The target is a contact-dependent growth inhibition system immunity protein from Streptomycetaceae.

Target sequence: MASPDGRPTRLVATAHALRRRPIGELTVEDMRLLIGQDVGLPQLLPLALNVLRDNPMAEGDMYEGDLLAAVLTRSPAVWATPSGLGPELRAIVSELTDLPPGLQQKVERFLTS

Starting antibody Fv, with each chain numbered sequentially: VH: DVQLQESGPGLVKPSQSLSLTCSVTGYSITSGGFWSWIRQFPGNKLEWMGYILFNGETVFNPSLKSRFSITRDTSKNQFFLKLNSVTTEDTATYYCTRAPIKTRPMDFWGQGTSVTVSS VL: DIQLTQTTSSLSASLGDRVTISCRASQDIFGLLNWYQQKPDGTVKLLIYYASNLYSGVPSRFTASGSGRDYSLAISNLEQEDIATYFCQQTFIVPRTFGGGTKLEIK

The predicted pose of the binder on its target:
Amino acid sequence: MASPDGRPTRLVATAHALRRRPIGELTVEDMRLLIGQDVGLPQLLPLALNVLRDNPMAEGDMYEGDLLAAVLTRSPAVWATPSGLGPELRAIVSELTDLPPGLQQKVERFLTS
Amino acid sequence: DVQLQESGPGLVKPSQSLSLTCSVTGYSITSGGFWSWIRQFPGNKLEWMGYILFNGETVFNPSLKSRFSITRDTSKNQFFLKLNSVTTEDTATYYCTRAPIKTRPMDFWGQGTSVTVSS
Amino acid sequence: DIQLTQTTSSLSASLGDRVTISCRASQDIFGLLNWYQQKPDGTVKLLIYYASNLYSGVPSRFTASGSGRDYSLAISNLEQEDIATYFCQQTFIVPRTFGGGTKLEIK
Repeated sequence: MASPDGRPTRLVATAHALRRRPIGELTVEDMRLLIGQDVGLPQLLPLALNVLRDNPMAEGDMYEGDLLAAVLTRSPAVWATPSGLGPELRAIVSELTDLPPGLQQKVERFLTS
Repeated sequence: DVQLQESGPGLVKPSQSLSLTCSVTGYSITSGGFWSWIRQFPGNKLEWMGYILFNGETVFNPSLKSRFSITRDTSKNQFFLKLNSVTTEDTATYYCTRAPIKTRPMDFWGQGTSVTVSS
Repeated sequence: DIQLTQTTSSLSASLGDRVTISCRASQDIFGLLNWYQQKPDGTVKLLIYYASNLYSGVPSRFTASGSGRDYSLAISNLEQEDIATYFCQQTFIVPRTFGGGTKLEIK
């Protein structure tokens, strides 16, 4: 049964927007949320990496760098796919310095996985 | 300031290997970027072959992956193409390119080098 | 693989004209499309990146637009130096792919 008021959750509503155009209605926060839930990764990861190439510390609604954190914490299987996404993400993060400790930790875990 | 120059043999026999060098000046290939090989067939069709990243990782066009490799010599600021078991279908002009990591596509191209595969 | 189709392979126009070159992707590429100019001597230069952004040093008479699957490059006030072949390229997914090219001639 849906929630008591019958309205879709933000995640369900955002997933529907991903399947409908225009994609330009998706924000950094929308990408952070969907990617964090493993929703729409084939379309969203290339788009997120394009944002992160320009601004690695792009911020949704949570904190500076929260999009990068969501991307870095995907399972290793996501990066094993021969899509070029893994090598690109490694290249992006290898140029980063002076990261907050929590984000630095995620970078280190990603690079060793 | 950044310049790329392709070099290598212009004629290769079928079943042999094609080897090309891209020499880069004005920018270190380890400082950043995607360092790519592109080829243009007779009739103008362009094909992206793959790249080597500034950290040494490679990504290849799946259609070429078993025959194709990219390596580099960072002390000479060069990267290399090797294509095995060539046929006449590999006759093309070969370009090397740079794309910066930040949001820019291939902003520097070499002049191109013509390669003919013929008996 | 994403196919890019430039349905016009060859164009002829006069100095001072405006022309438009089209590129259609086989699927949505979310604006991750670039335009390159190849001069007759084989020299290749970047014109436009990410659908509509003019690369530094490129004359403002070059403009571009598009979204989804449909993209275009417009050249106004054609000059002799614009004799070239124009290619679109997508960078959304590997393999990176190019359109077939549109050759522009000035009569």

All structures and outcomes here are computed, and none has been checked by experiment.

The first step is heavy R104Y, in CDR-H3, where the arginine only grazes target Arg53. The modelled interaction gets stronger, and this design becomes the parent. Tyr104 packs against Arg53, although light Phe30 loses its contact with target Gln43. Removing a positive charge from beside another plausibly contributes to the gain.

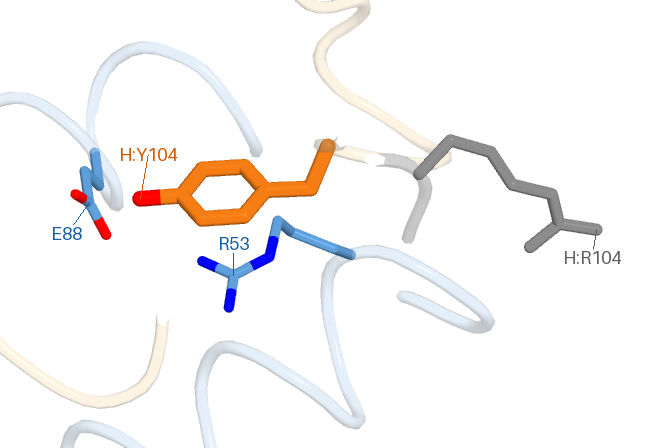
Heavy R104Y with target Arg53 and Glu88; close-ups show the old side chain in gray, the new one in orange and target residues in blue. Throughout, dashed lines are the polar contacts of just the one model drawn; the description keeps to bonds found in a majority of the models.

Heavy I101S + P105G changes two more CDR-H3 residues. Ile101 brushes target Arg53, while Pro105 has no steady contact. The pair is predicted to destabilize the complex greatly, and no reliable binding pose emerges. Trading a branched side chain and a rigid proline for small residues may leave the loop too flexible.

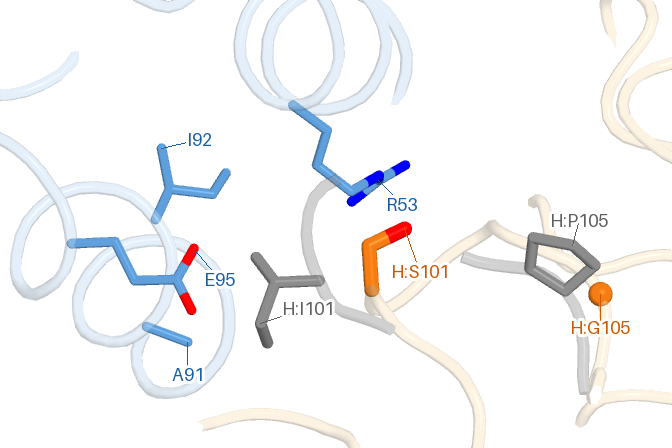
Heavy I101S + P105G, laid onto the parent's pose, with target Arg53, Ala91, Ile92 and Glu95.

The next step combines heavy F54K + light I93V. Phe54, in CDR-H2, rests on target Ala91, and Ile93, in CDR-L3, lightly touches target Pro46. The modelled interaction becomes much weaker. Lys54 forms a salt bridge with target Glu95, but the Ala91 packing is gone and Val93 makes no steady contact. An exposed ion pair may be poor compensation for lost nonpolar contact.

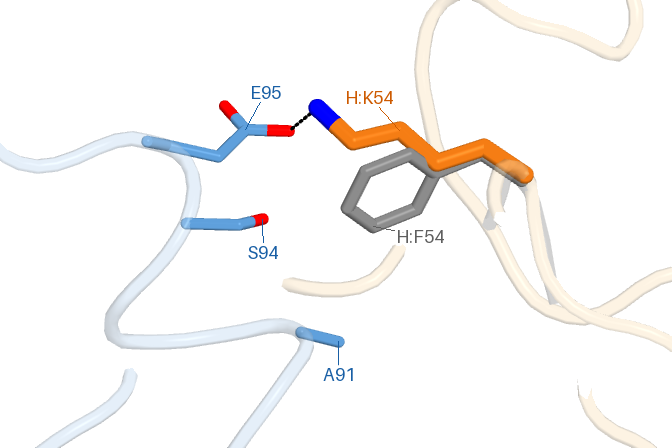
Heavy F54K with target Ala91, Ser94 and Glu95.

Light L32Y + R96Y replaces a CDR-L1 leucine that lies against target Asn50 and a CDR-L3 arginine that forms a salt bridge with target Glu88. Predicted stability drops sharply, and the binder cannot be placed with confidence. Tyrosine cannot supply the arginine's charge, and a ring at position 32 may crowd the interface; either could be responsible.

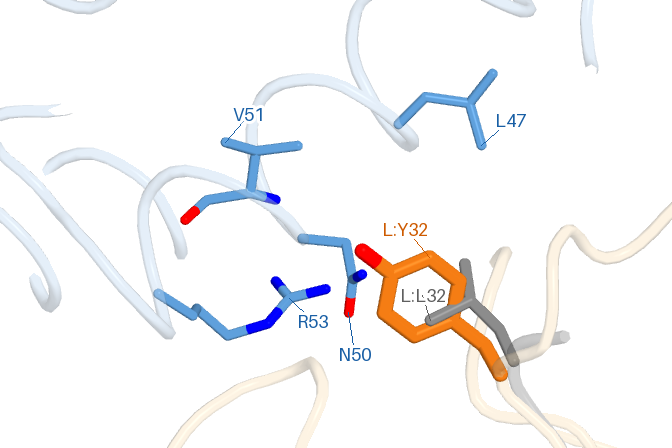
Light L32Y, laid onto the parent's pose, with target Leu47, Asn50, Val51 and Arg53.

In heavy N55D + light F30I, the CDR-H2 asparagine sits at the edge of target Arg90, and the CDR-L1 phenylalanine covers target Ile23 and Leu47. The result is a far weaker modelled interaction, with no dependable pose. Isoleucine is hydrophobic but may be too short to span this patch, though the added aspartate could share the blame.

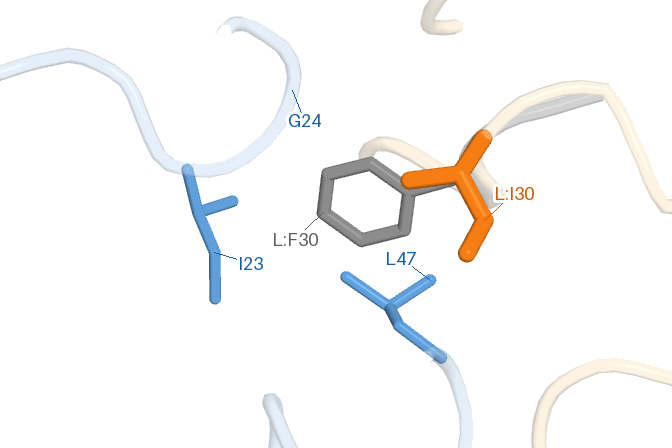
Light F30I, laid onto the parent's pose, with target Ile23, Gly24 and Leu47.

Heavy S31L + Y104N alters a CDR-H1 serine that grazes target Glu95 and the tyrosine packed on target Arg53. Together the edits are predicted to stabilize the complex, and both pass into the new parent. Leu31 and Asn104 touch those same residues only lightly. Elsewhere, the heavy Ile101 backbone gains a hydrogen bond to Arg53, and heavy Lys102 packs on target Asp54. The smaller residue at 104 may let CDR-H3 settle differently, although its effect is not isolated.

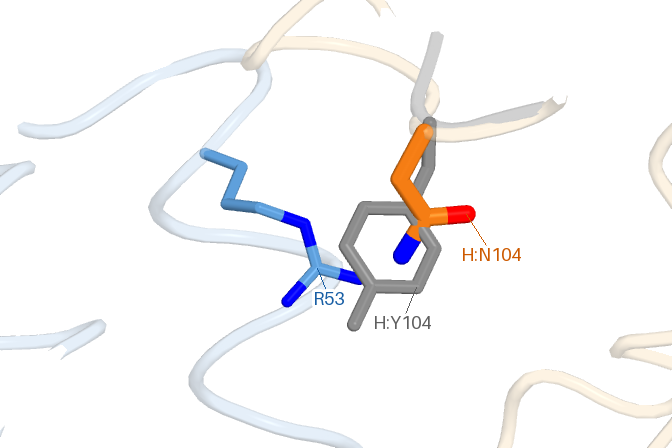
Heavy Y104N with target Arg53, the old binder laid onto the new pose.

Heavy E57L edits a CDR-H2 glutamate that packs on target Pro87 and Arg90 and forms a salt bridge with the latter. The modelled interaction gets much weaker, leaving no trustworthy pose. Leucine could offer packing but has no charge, so this single edit suggests that pairing with Arg90 matters.

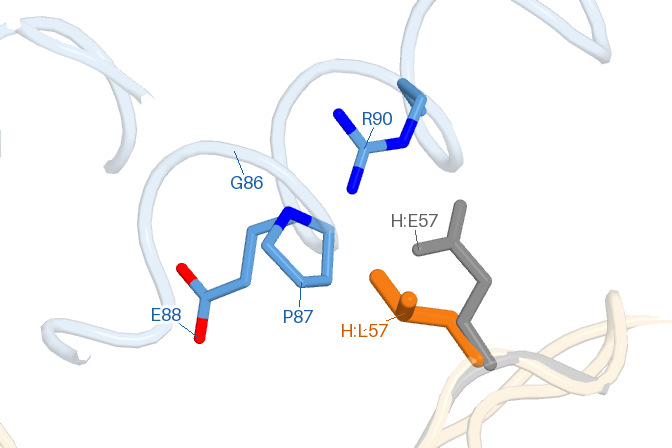
Heavy E57L, laid onto the parent's pose, with target Gly86, Pro87, Glu88 and Arg90.

Next comes heavy F54S + T103R. In this parent, Phe54 lies across target Ala91 and Glu95, and Thr103 has no steady partner. The edits are predicted to destabilize the complex. Ser54 scarcely reaches Glu95, Arg103 skims target Arg53 and Asp54, and the heavy Ile101 hydrogen bond disappears. These glancing contacts probably cannot make up for the lost ring and bond.

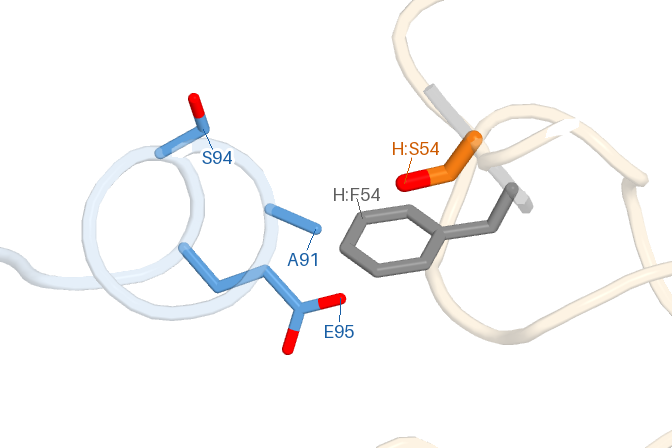
Heavy F54S with target Ala91, Ser94 and Glu95.

Heavy L53I + light R96N changes the CDR-H2 leucine resting on target Pro87 and Ala91, along with the arginine paired with target Glu88. A large loss of predicted stability follows, and the pose becomes uncertain. A neutral residue again removes the salt bridge, a likely cause, but isoleucine's branching near the backbone may also fit poorly.

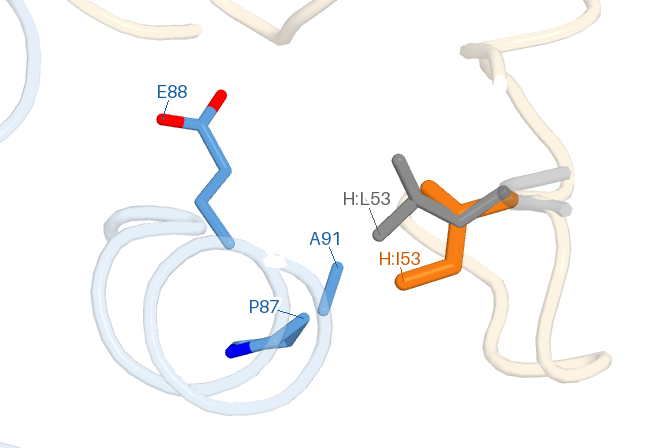
Heavy L53I, laid onto the parent's pose, with target Pro87, Glu88 and Ala91.

With heavy F34H + light Y50W, one ring replaces another at both sites. Phe34, in CDR-H1, packs on target Arg53 and Glu88; Tyr50, in CDR-L2, hydrogen-bonds to target Asn50. The modelled interaction weakens greatly. His34 packs on Glu88 and hydrogen-bonds to it, but Trp50 hardly meets Asn50. The pose shifts, and heavy Ile101 and Lys102 lose their hydrogen bond and packing, respectively. The new bond apparently does not offset these losses.

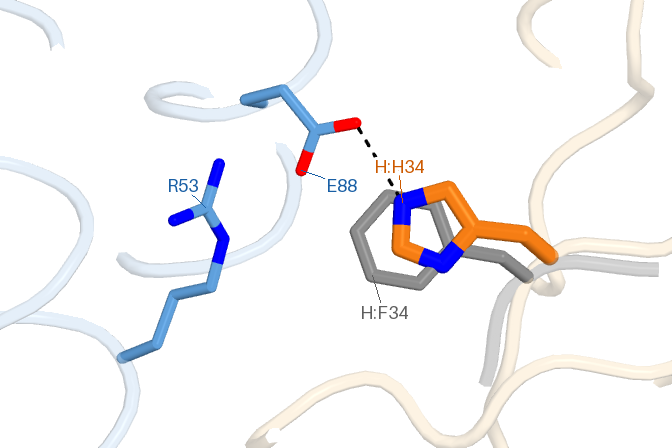
Heavy F34H with target Arg53 and Glu88.

Heavy F34Y + E57R adds a hydroxyl to the ring against target Arg53 and Glu88 and reverses the charge paired with target Arg90. This is predicted to destabilize the complex severely, and no convincing pose is found. Repulsion between heavy Arg57 and Arg90 would agree with the E57L result, while the tyrosine's contribution remains unknown.

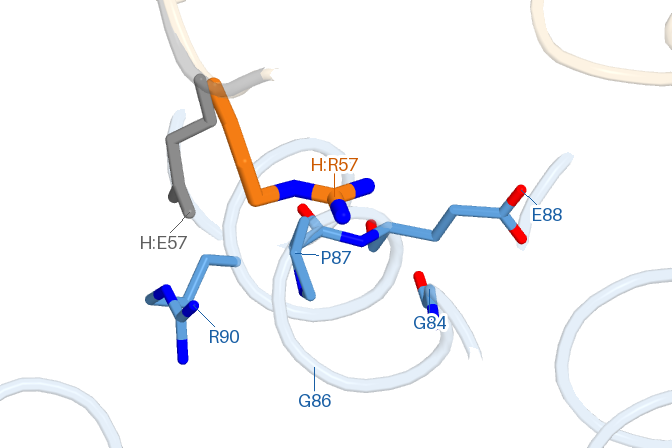
Heavy E57R, laid onto the parent's pose, with target Gly84, Gly86, Pro87, Glu88 and Arg90.

Heavy N104I + light V94T involves two peripheral contacts, Asn104 with target Arg53 and the CDR-L3 valine with target Ser83. The modelled interaction gets far weaker, and the binder's placement is unresolved. Such light contacts do not explain so large a change.

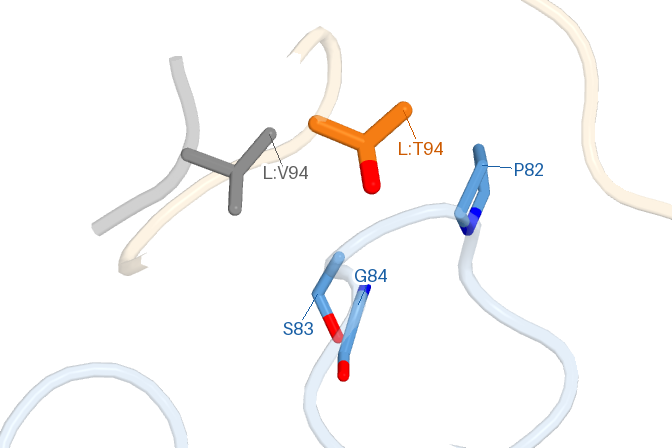
Light V94T with target Pro82, Ser83 and Gly84.

Heavy L31S + light I29V restores the original serine in place of a leucine grazing target Glu95 and shortens a CDR-L1 residue with no steady target contact. The modelled interaction gets stronger, making this the new parent. Ser31 still grazes Glu95, Val29 has no steady partner, and heavy Lys102 stops packing on target Asp54. The contacts offer no explanation for the gain, but Leu31 seems dispensable.

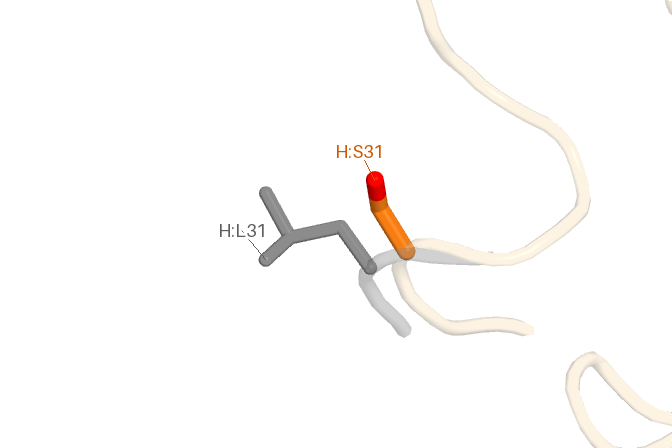
Heavy L31S, with no target residue close enough to be drawn.

Heavy S31D + light F92L changes the serine near target Glu95 and a CDR-L3 ring that spans target Gln43, Pro46 and Leu47. The complex is predicted to be much less stable. Asp31 makes no steady contact, and Leu92 keeps only Pro46. Reduced coverage is a likely cause, perhaps compounded by placing a negative charge near Glu95.

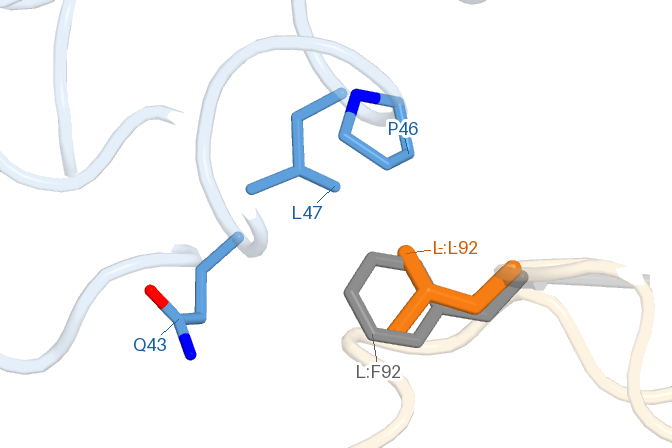
Light F92L with target Gln43, Pro46 and Leu47.

Heavy F54L + V59I keeps two CDR-H2 positions hydrophobic. Phe54 covers target Ala91 and Glu95, and Val59 sits on target Gly84 and Pro87. The modelled interaction is far weaker. Ile59 retains both contacts, but Leu54 holds only Glu95. Heavy Lys102 regains target Asp54, while heavy Ile101 loses its hydrogen bond. Like lysine and serine, leucine misses Ala91, suggesting that the ring's shape matters.

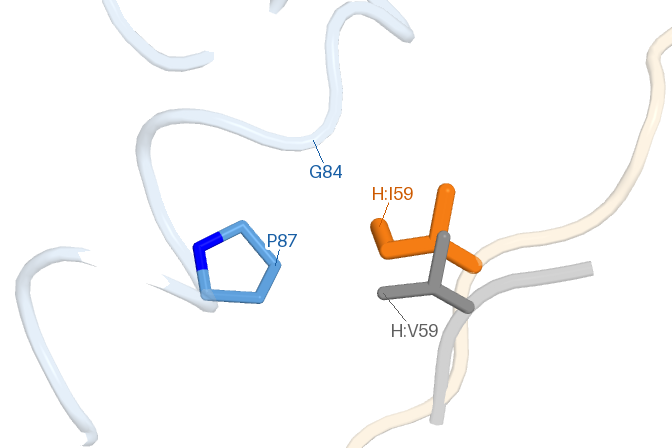
Heavy V59I with target Gly84 and Pro87.

Light F30Q puts a polar amide in place of the ring on target Ile23 and Leu47. This edit alone is predicted to destabilize the complex greatly, and no reliable pose remains. Taken with the earlier isoleucine variant, it suggests that the patch needs a broad hydrophobic face.

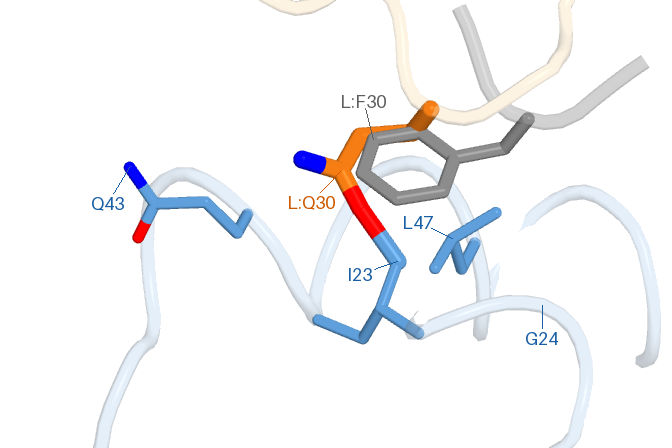
Light F30Q with target Ile23, Gly24, Gln43 and Leu47.

Heavy F54S + N104D replaces the ring over target Ala91 and Glu95 and the asparagine brushing target Arg53. The modelled interaction gets much weaker, with no credible pose. Aspartate might in principle pair with Arg53, but any such benefit does not rescue a design lacking Phe54.

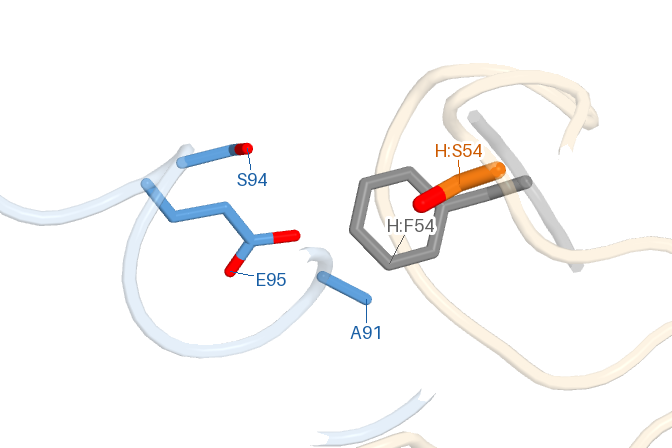
Heavy F54S with target Ala91, Ser94 and Glu95.

The best design overall is the parent produced by heavy L31S + light I29V. Its net edits are heavy R104N + light I29V, and its modelled interaction is far stronger than the starting design's, with moderate confidence in the predicted interface.

Best design: VH: DVQLQESGPGLVKPSQSLSLTCSVTGYSITSGGFWSWIRQFPGNKLEWMGYILFNGETVFNPSLKSRFSITRDTSKNQFFLKLNSVTTEDTATYYCTRAPIKTNPMDFWGQGTSVTVSS VL: DIQLTQTTSSLSASLGDRVTISCRASQDVFGLLNWYQQKPDGTVKLLIYYASNLYSGVPSRFTASGSGRDYSLAISNLEQEDIATYFCQQTFIVPRTFGGGTKLEIK

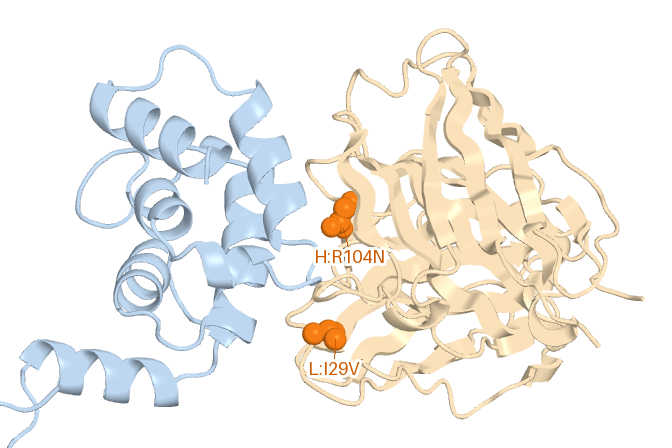
The final complex, with the target in pale blue, the binder in pale orange and side chains that differ from the start as orange spheres.

The predictions favor broad aromatic side chains on the target's helices: light Phe30 over Ile23 and Leu47, light Phe92 over Gln43, Pro46 and Leu47, and heavy Phe54 over Ala91 and Glu95. They also favor complementary charges, with heavy Glu57 facing target Arg90 and light Arg96 facing target Glu88. Single edits support Phe30 and Glu57 directly, whereas the evidence for the others comes from paired edits.

Around these, the best design keeps heavy Leu53 and Val59 on target Pro87, heavy Phe34 on target Glu88, light Leu32 and Tyr50 at target Asn50, and light Val94 on target Ser83. Near target Arg53, the predictions favor a neutral asparagine over arginine at heavy 104, in a loop that lets the heavy Ile101 backbone form a hydrogen bond. They argue against shrinking the aromatic rings, removing either salt bridge, or giving up established contacts for one new polar bond.